The target is a TonB C-terminal domain-containing protein from Sphingomonas.

Target sequence: MDWTTLPDLPYRTAPQMTPAMHDWARGQVRARKCRARRLVDGRPAVRVEVAVLVHSEDGVRATIPRAIGCPSIEQYAAGLVAGFSRNNLTQRTAAPGAAWYRATVTFAWRQ

Starting nanobody, numbered sequentially: EVQLVESGGGLVQAGGSLRLSCVASGITSGNFFAAWYRQPPGNERDWVATINYDMKFYADSVKGRFTVSRDNAKNTLYLQMNSLEPEDTATYYCWDFLRGIWGQGTLVTVSS

The predicted pose of the binder on its target:
Amino acid sequence: MDWTTLPDLPYRTAPQMTPAMHDWARGQVRARKCRARRLVDGRPAVRVEVAVLVHSEDGVRATIPRAIGCPSIEQYAAGLVAGFSRNNLTQRTAAPGAAWYRATVTFAWRQ
Amino acid sequence: EVQLVESGGGLVQAGGSLRLSCVASGITSGNFFAAWYRQPPGNERDWVATINYDMKFYADSVKGRFTVSRDNAKNTLYLQMNSLEPEDTATYYCWDFLRGIWGQGTLVTVSS
Repeated sequence: MDWTTLPDLPYRTAPQMTPAMHDWARGQVRARKCRARRLVDGRPAVRVEVAVLVHSEDGVRATIPRAIGCPSIEQYAAGLVAGFSRNNLTQRTAAPGAAWYRATVTFAWRQ
Repeated sequence: EVQLVESGGGLVQAGGSLRLSCVASGITSGNFFAAWYRQPPGNERDWVATINYDMKFYADSVKGRFTVSRDNAKNTLYLQMNSLEPEDTATYYCWDFLRGIWGQGTLVTVSS
């Protein structure tokens, strides 16, 4: 998979993260199951890219997280993207069959 | 309103098998992404297996021994666990990604 060439997943409405989603990721980092980076505003964060397979007639067919060494957070992010994309993509599918897109989930919290 | 209820846990000897079930109550149509996590005693929850539409994924520690499946008509997720080892001892949780909810857990104890 060449991640640098994936187009962004075209959400109809931008998804919203909940505090519980962020807190879950914080717990994983506190347990040393993942390594956080810092955002510009100083908050620790984990960023997960997710490849999304979209079929022109059937919608989303897969969500596959990019490996970052954090399998639990990776699978959690892939599941969130599956939920965010349900009935929430624009009608701009260009090719017949299926195409891959990229979605990004950023977990961030206050220290 | 949606609840997830895990069952099928118990005490089993190493090398044995168990099948866990996770039943979703309420309206769950279109649920194509679900997962099993487990929490060993004194540790955080670890990912075990995911069913992702038509695809199945497994943690390295369980590949070849565990199989995830689902029955959409019954709103039930299954985890078939074979060749169990003492390191598989944990409370097993199902997770519904669409609603962000966890079940209450079912305890699996594998004795040597």

All structures here are computed rather than measured, so read every binding effect as a prediction.

The first variant is S29I+N52F. In the binder, Ser29 of CDR1 grazes target Arg86, and Asn52 of CDR2 hydrogen bonds to target Thr63. Compared with the start, the pair is predicted to enhance affinity and becomes the best design so far. Ile29 makes no steady contact, while Phe52 lies against target Val60, Arg61, Ala62, Thr63 and Ala82. Binder Phe32 also picks up target Ala82 and Arg86. Burying a ring plausibly outweighs the lost hydrogen bonds, though neither substitution is tested alone.

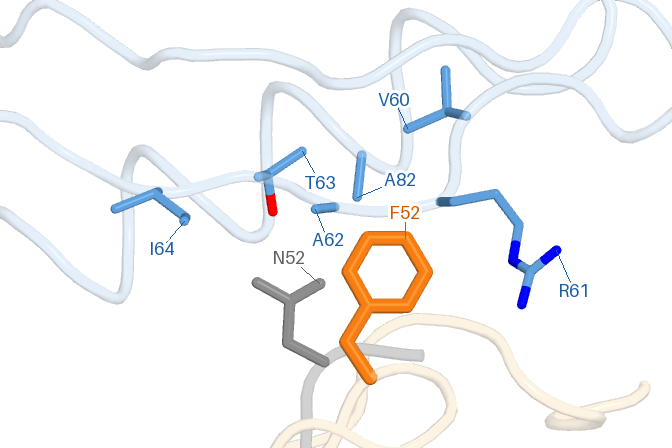
N52F, with the old side chain in gray, the new one in orange, and target residues Val60 through Ile64 and Ala82 in blue. Throughout, dashed lines are the polar contacts of just the one model drawn; the text follows the consensus of the predictions, so the two can differ.

F97P+L98R+G100D changes CDR3, where Phe97 rests on target Gly79 and Gly83, Leu98 meets target Arg86, and Gly100 has no lasting contact. This binder is expected to engage the target far less tightly than the best design so far. No reliable binding mode emerges, so the contacts cannot say which substitution is responsible.

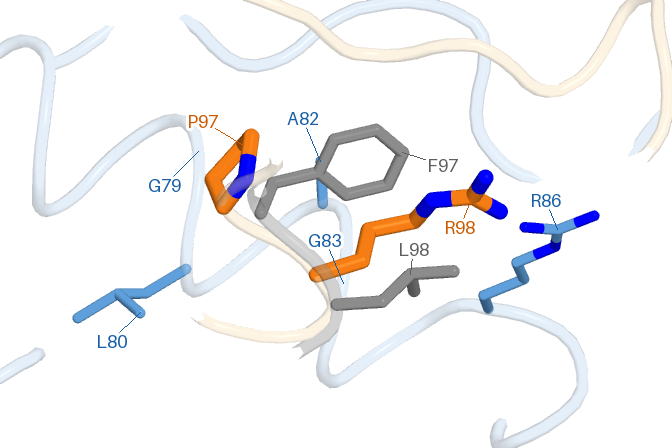
F97P+L98R overlaid on the earlier pose, near target Gly79, Gly83 and Arg86.

F97L+L98H replaces the same two residues facing target Gly79, Gly83 and Arg86. It is likely a major setback. The binder's placement is uncertain, but branched leucine may fit the flat, glycine-bearing helix surface less well than a ring does.

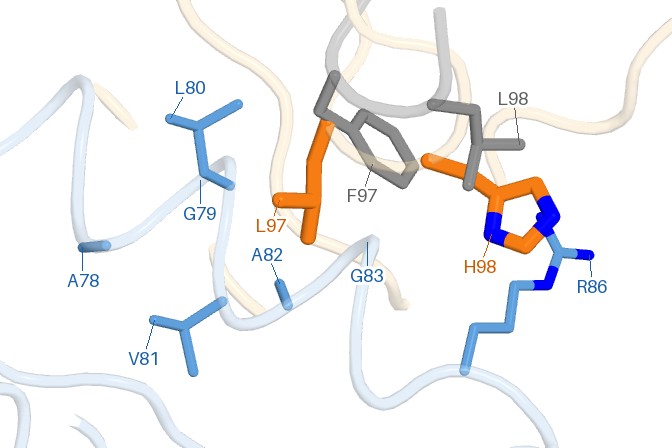
F97L+L98H on the earlier pose, beside target Ala78 through Gly83 and Arg86.

F32M+F52I removes two rings: Phe32, touching target Ala82 and Arg86, and Phe52, covering target Val60 through Thr63 and Ala82. Introduced into the binder, the pair gives a severely compromised predicted affinity. There is no dependable complex to inspect, though isoleucine may be too short to span the patch beneath Phe52.

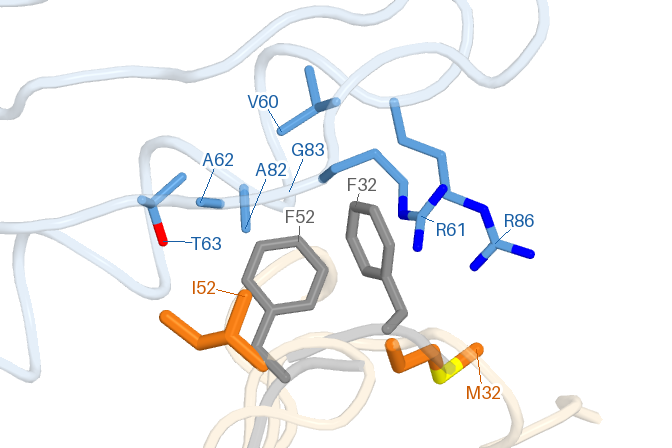
F32M+F52I on the earlier pose, with target Val60 through Thr63, Ala82 and Arg86.

F32Q+Y53K again alters the contact with target Ala82 and Arg86, along with CDR2's Tyr53, which leans on target Arg61. When you put these in, computed affinity falls sharply. Gln32 only brushes target Arg86, Lys53 skims target Asp58, Val60 and Arg61, and binder Phe52 loses Arg61 as well. An aromatic face probably suits that arginine better than another positive charge.

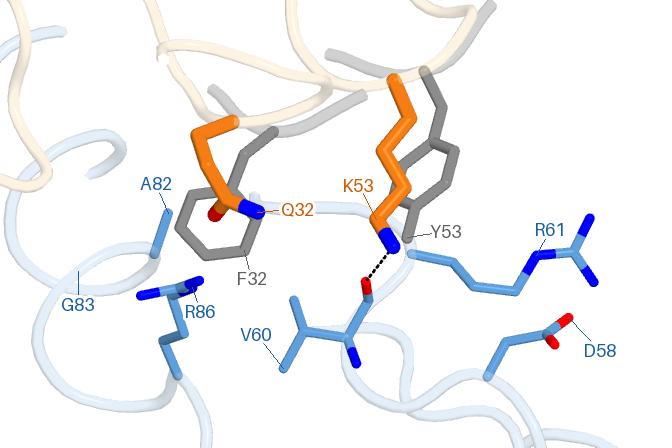
F32Q+Y53K with target Asp58, Val60, Arg61, Ala82 and Arg86.

F32V+F33M+M55E changes binder Phe32 together with its neighbor Phe33, which covers target Ala78, Gly79 and Ala82, and CDR2's Met55, which touches target Ala62. The set is predicted to reduce affinity greatly. Modeling settles on no clear arrangement. Small helix residues leave room for a broad ring, and flexible methionine may fill that space poorly.

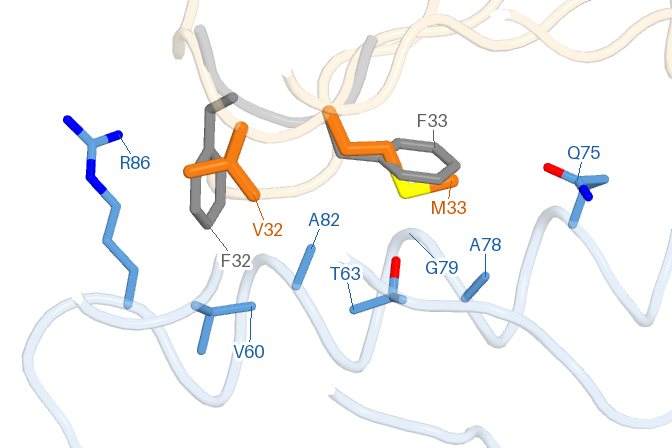
F32V+F33M on the earlier pose, near target Ala78, Gly79, Ala82 and Arg86.

In T28D+F33L+M55F, the outgoing Thr28 of CDR1 just reaches target Arg86, Phe33 sits on the target helix, and Met55 meets target Ala62. The resulting binder is modeled to hold the target much less tightly. Its contacts are unreliable, but this is a second loss involving removal of the Phe33 ring.

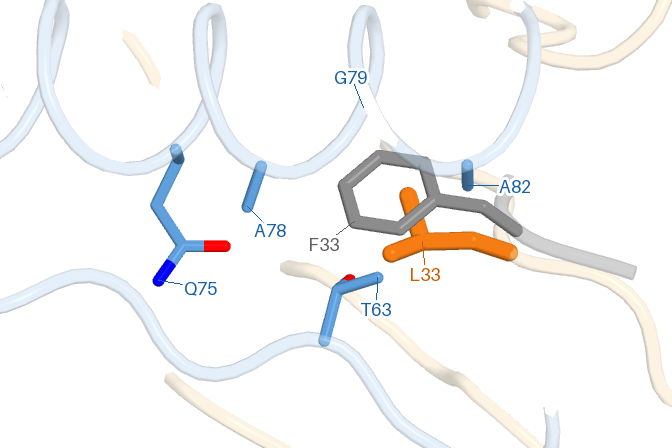
F33L with target Thr63, Gln75, Ala78, Gly79 and Ala82.

Y53L+M55F swaps the CDR2 residues lying on target Arg61 and Ala62. It is likely a large step backward, and no convincing complex forms. Leucine may lack the flat face that suits arginine, or phenylalanine may crowd the target strand.

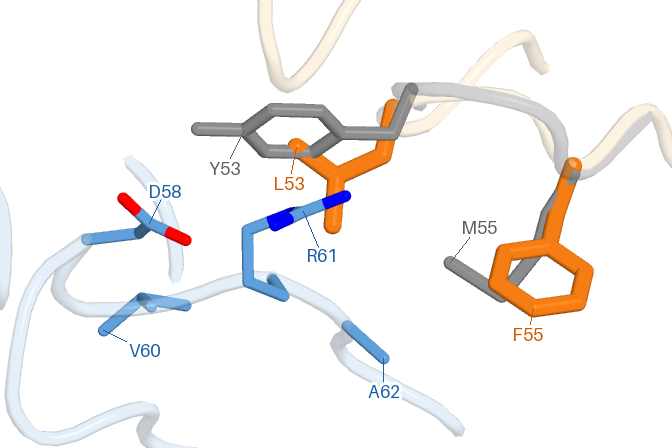
Y53L+M55F on the earlier pose, beside target Asp58, Val60, Arg61 and Ala62.

W95L+L98E returns to CDR3, where Trp95 spans target Tyr76, Gly79 and Leu80, and Leu98 touches target Arg86. The pair gives a badly compromised computed affinity, with no trustworthy geometry. Glutamate could in principle pair with the arginine, so losing tryptophan's broad surface is the more natural suspect.

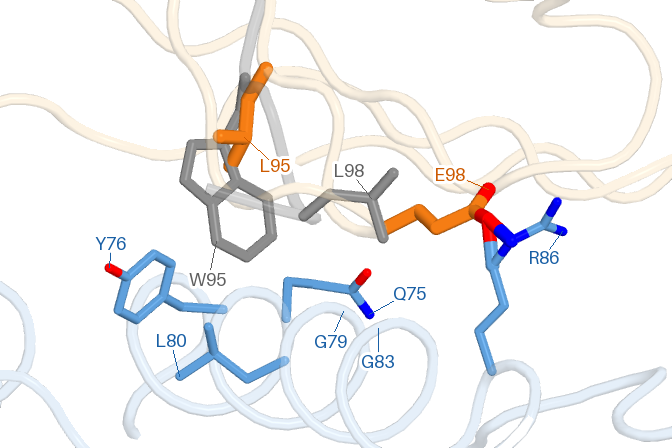
W95L+L98E with target Tyr76, Gly79, Leu80 and Arg86.

D54E+F97P+L98R lengthens CDR2's Asp54, which has no steady partner, and revisits the residues over target Gly79, Gly83 and Arg86. When you put these in, predicted affinity rises, making this the best design so far. Glu54 forms a salt bridge with target Arg61, Pro97 sits on target Gly79, and Arg98 lies against target Arg86 despite their like charges. Framework Trp47 regains a contact with target Pro71.

The same CDR3 pair fared badly alongside G100D. That suggests Asp100 was harmful, the longer reach of Glu54 helps, or both. It does not show that Pro97 or Arg98 helps alone.

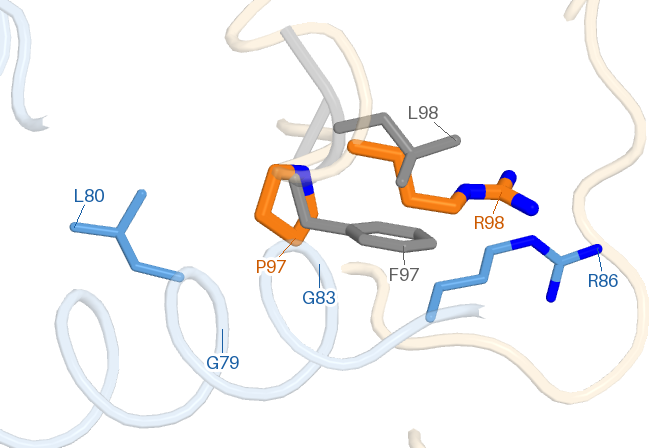
F97P+L98R with target Gly79, Leu80, Gly83 and Arg86.

On this new background, F32L+P97L replaces Phe32, now touching only target Arg86, and Pro97, on target Gly79. It is predicted to reduce affinity steeply. The binder cannot be placed with confidence, but leucine at 97 has now appeared in two losses and may fit awkwardly against the helix.

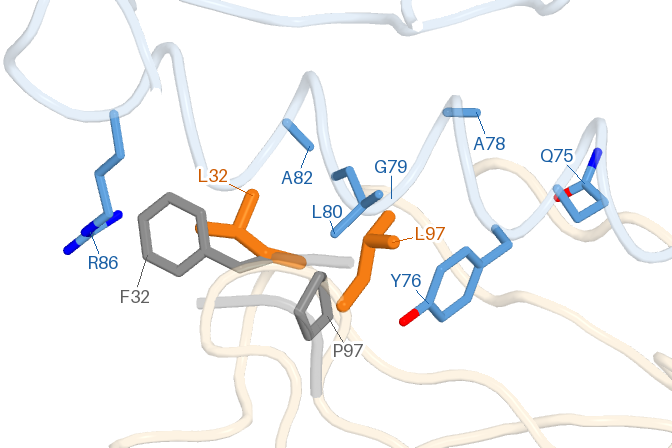
F32L+P97L on the earlier pose, near target Gly79, Ala82 and Arg86.

F32S+K56T removes the ring beside target Arg86 and changes CDR2's Lys56, which has no stable contact. This binder is expected to engage the target more tightly, and it becomes the best design so far. Neither new residue touches the target steadily, but binder Tyr37, Phe57 and Trp102 gain packing against target Ser72, Ile64 and Trp24, respectively. The benefit may be indirect, through a small shift in seating. Phe32 is dispensable here, which cautions against blaming earlier losses on its removal alone.

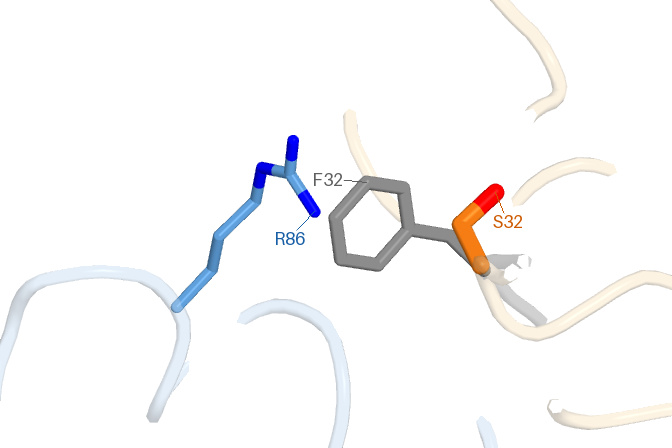
F32S beside target Arg86.

F33L+F57D+R98I builds on that design, changing Phe33 over target Ala78, Gly79 and Ala82, CDR2's Phe57 on target Ile64, and Arg98 beside target Arg86. It is likely a serious setback. No clear docking results. Removing a like charge apparently cannot offset the other effects, which may include two lost rings and an aspartate next to nonpolar Ile64.

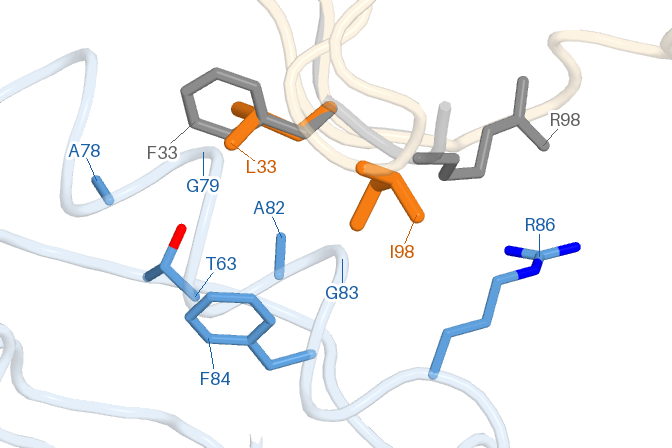
F33L+R98I on the earlier pose, with target Ala78, Gly79, Ala82 and Arg86.

F33L+M55F retests the residues on the target helix and target Ala62, this time without T28D. The modeled affinity is heavily compromised, and the orientation is again uncertain. The pair is enough to do damage in this background, although its two members remain unseparated.

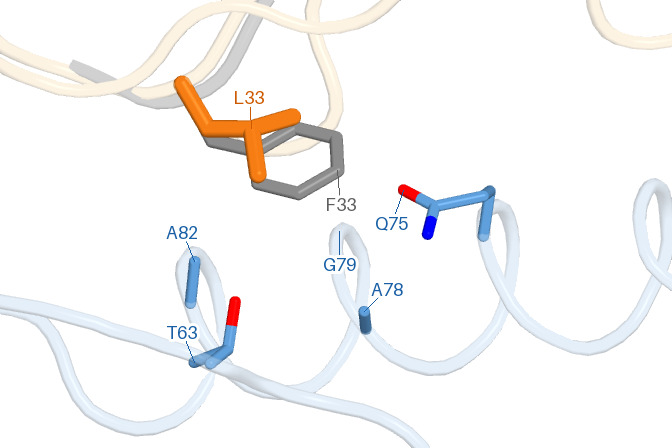
F33L on the earlier pose, near target Thr63, Gln75, Ala78, Gly79 and Ala82.

T56K+P97G restores lysine at a noncontacting position and removes the proline resting on target Gly79. With these in the binder, predicted affinity drops a long way, and no firm pose is found. Lys56 was present in earlier best designs, so suspicion falls on glycine, which offers less surface and may loosen CDR3.

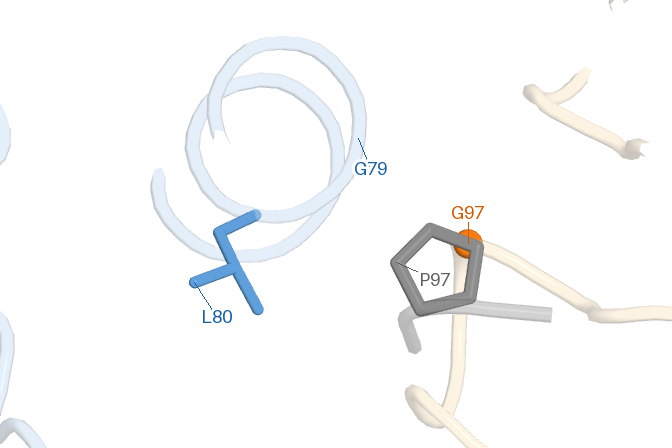
P97G on the earlier pose, beside target Gly79 and Leu80.

T50H+P97Y enlarges CDR2's Thr50, which hydrogen bonds to target Gln75, and Pro97, on target Gly79. Compared with the best design so far, it is predicted to reduce affinity markedly. The new contacts cannot be read reliably. Position 97 once accommodated phenylalanine, so histidine disrupting the Gln75 contact is at least as plausible a cause as tyrosine's bulk.

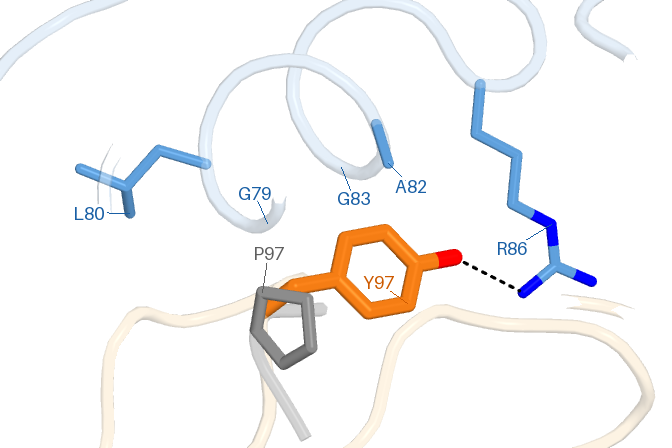
P97Y with target Gly79, Leu80, Ala82, Gly83 and Arg86.

The best design overall carries S29I+F32S+N52F+D54E+K56T+F97P+L98R. It has a confidently modeled interface and is predicted to bind far better than the start.

Final sequence: EVQLVESGGGLVQAGGSLRLSCVASGITIGNSFAAWYRQPPGNERDWVATIFYEMTFYADSVKGRFTVSRDNAKNTLYLQMNSLEPEDTATYYCWDPRRGIWGQGTLVTVSS

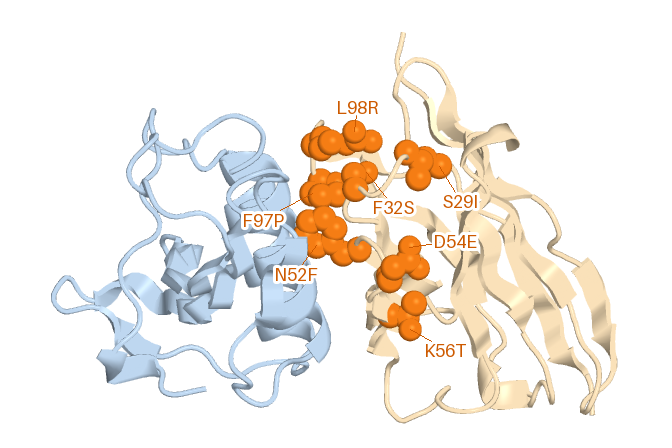
The whole final complex, with the target in pale blue, the binder in pale orange, and side chains that differ from the start as orange spheres.

For this target, the predictions favor broad aromatic side chains against the helix from Tyr76 to Ala82, supplied by binder Phe33 and Trp95. Beside them, binder position 97 works as proline or phenylalanine, depending on context. The target's Val60 to Ile64 stretch favors aromatic or nonpolar cover from binder Phe52, Tyr53, Met55 and Phe57. Glutamate at binder 54 may help, though its salt bridge to target Arg61 does not persist in the final model. Position 32 can be small and polar, and 98 tolerates arginine.

The favored designs also keep small, polar Thr50 for target Gln75, plus a set of framework contacts that were never varied. Binder Tyr37 and Trp102 meet target Trp24, binder Trp47 covers target Pro71, Ser72 and Gln75, and binder Asp46 forms a salt bridge with target Lys33.

The predictions argue against giving up the rings at binder 33, 52, 53, 57 and 95. They also disfavor histidine at 50, phenylalanine or glutamate at 55, leucine or glycine at 97, and aspartate at 100. Every variant combines substitutions, so each of these position-by-position preferences remains an inference.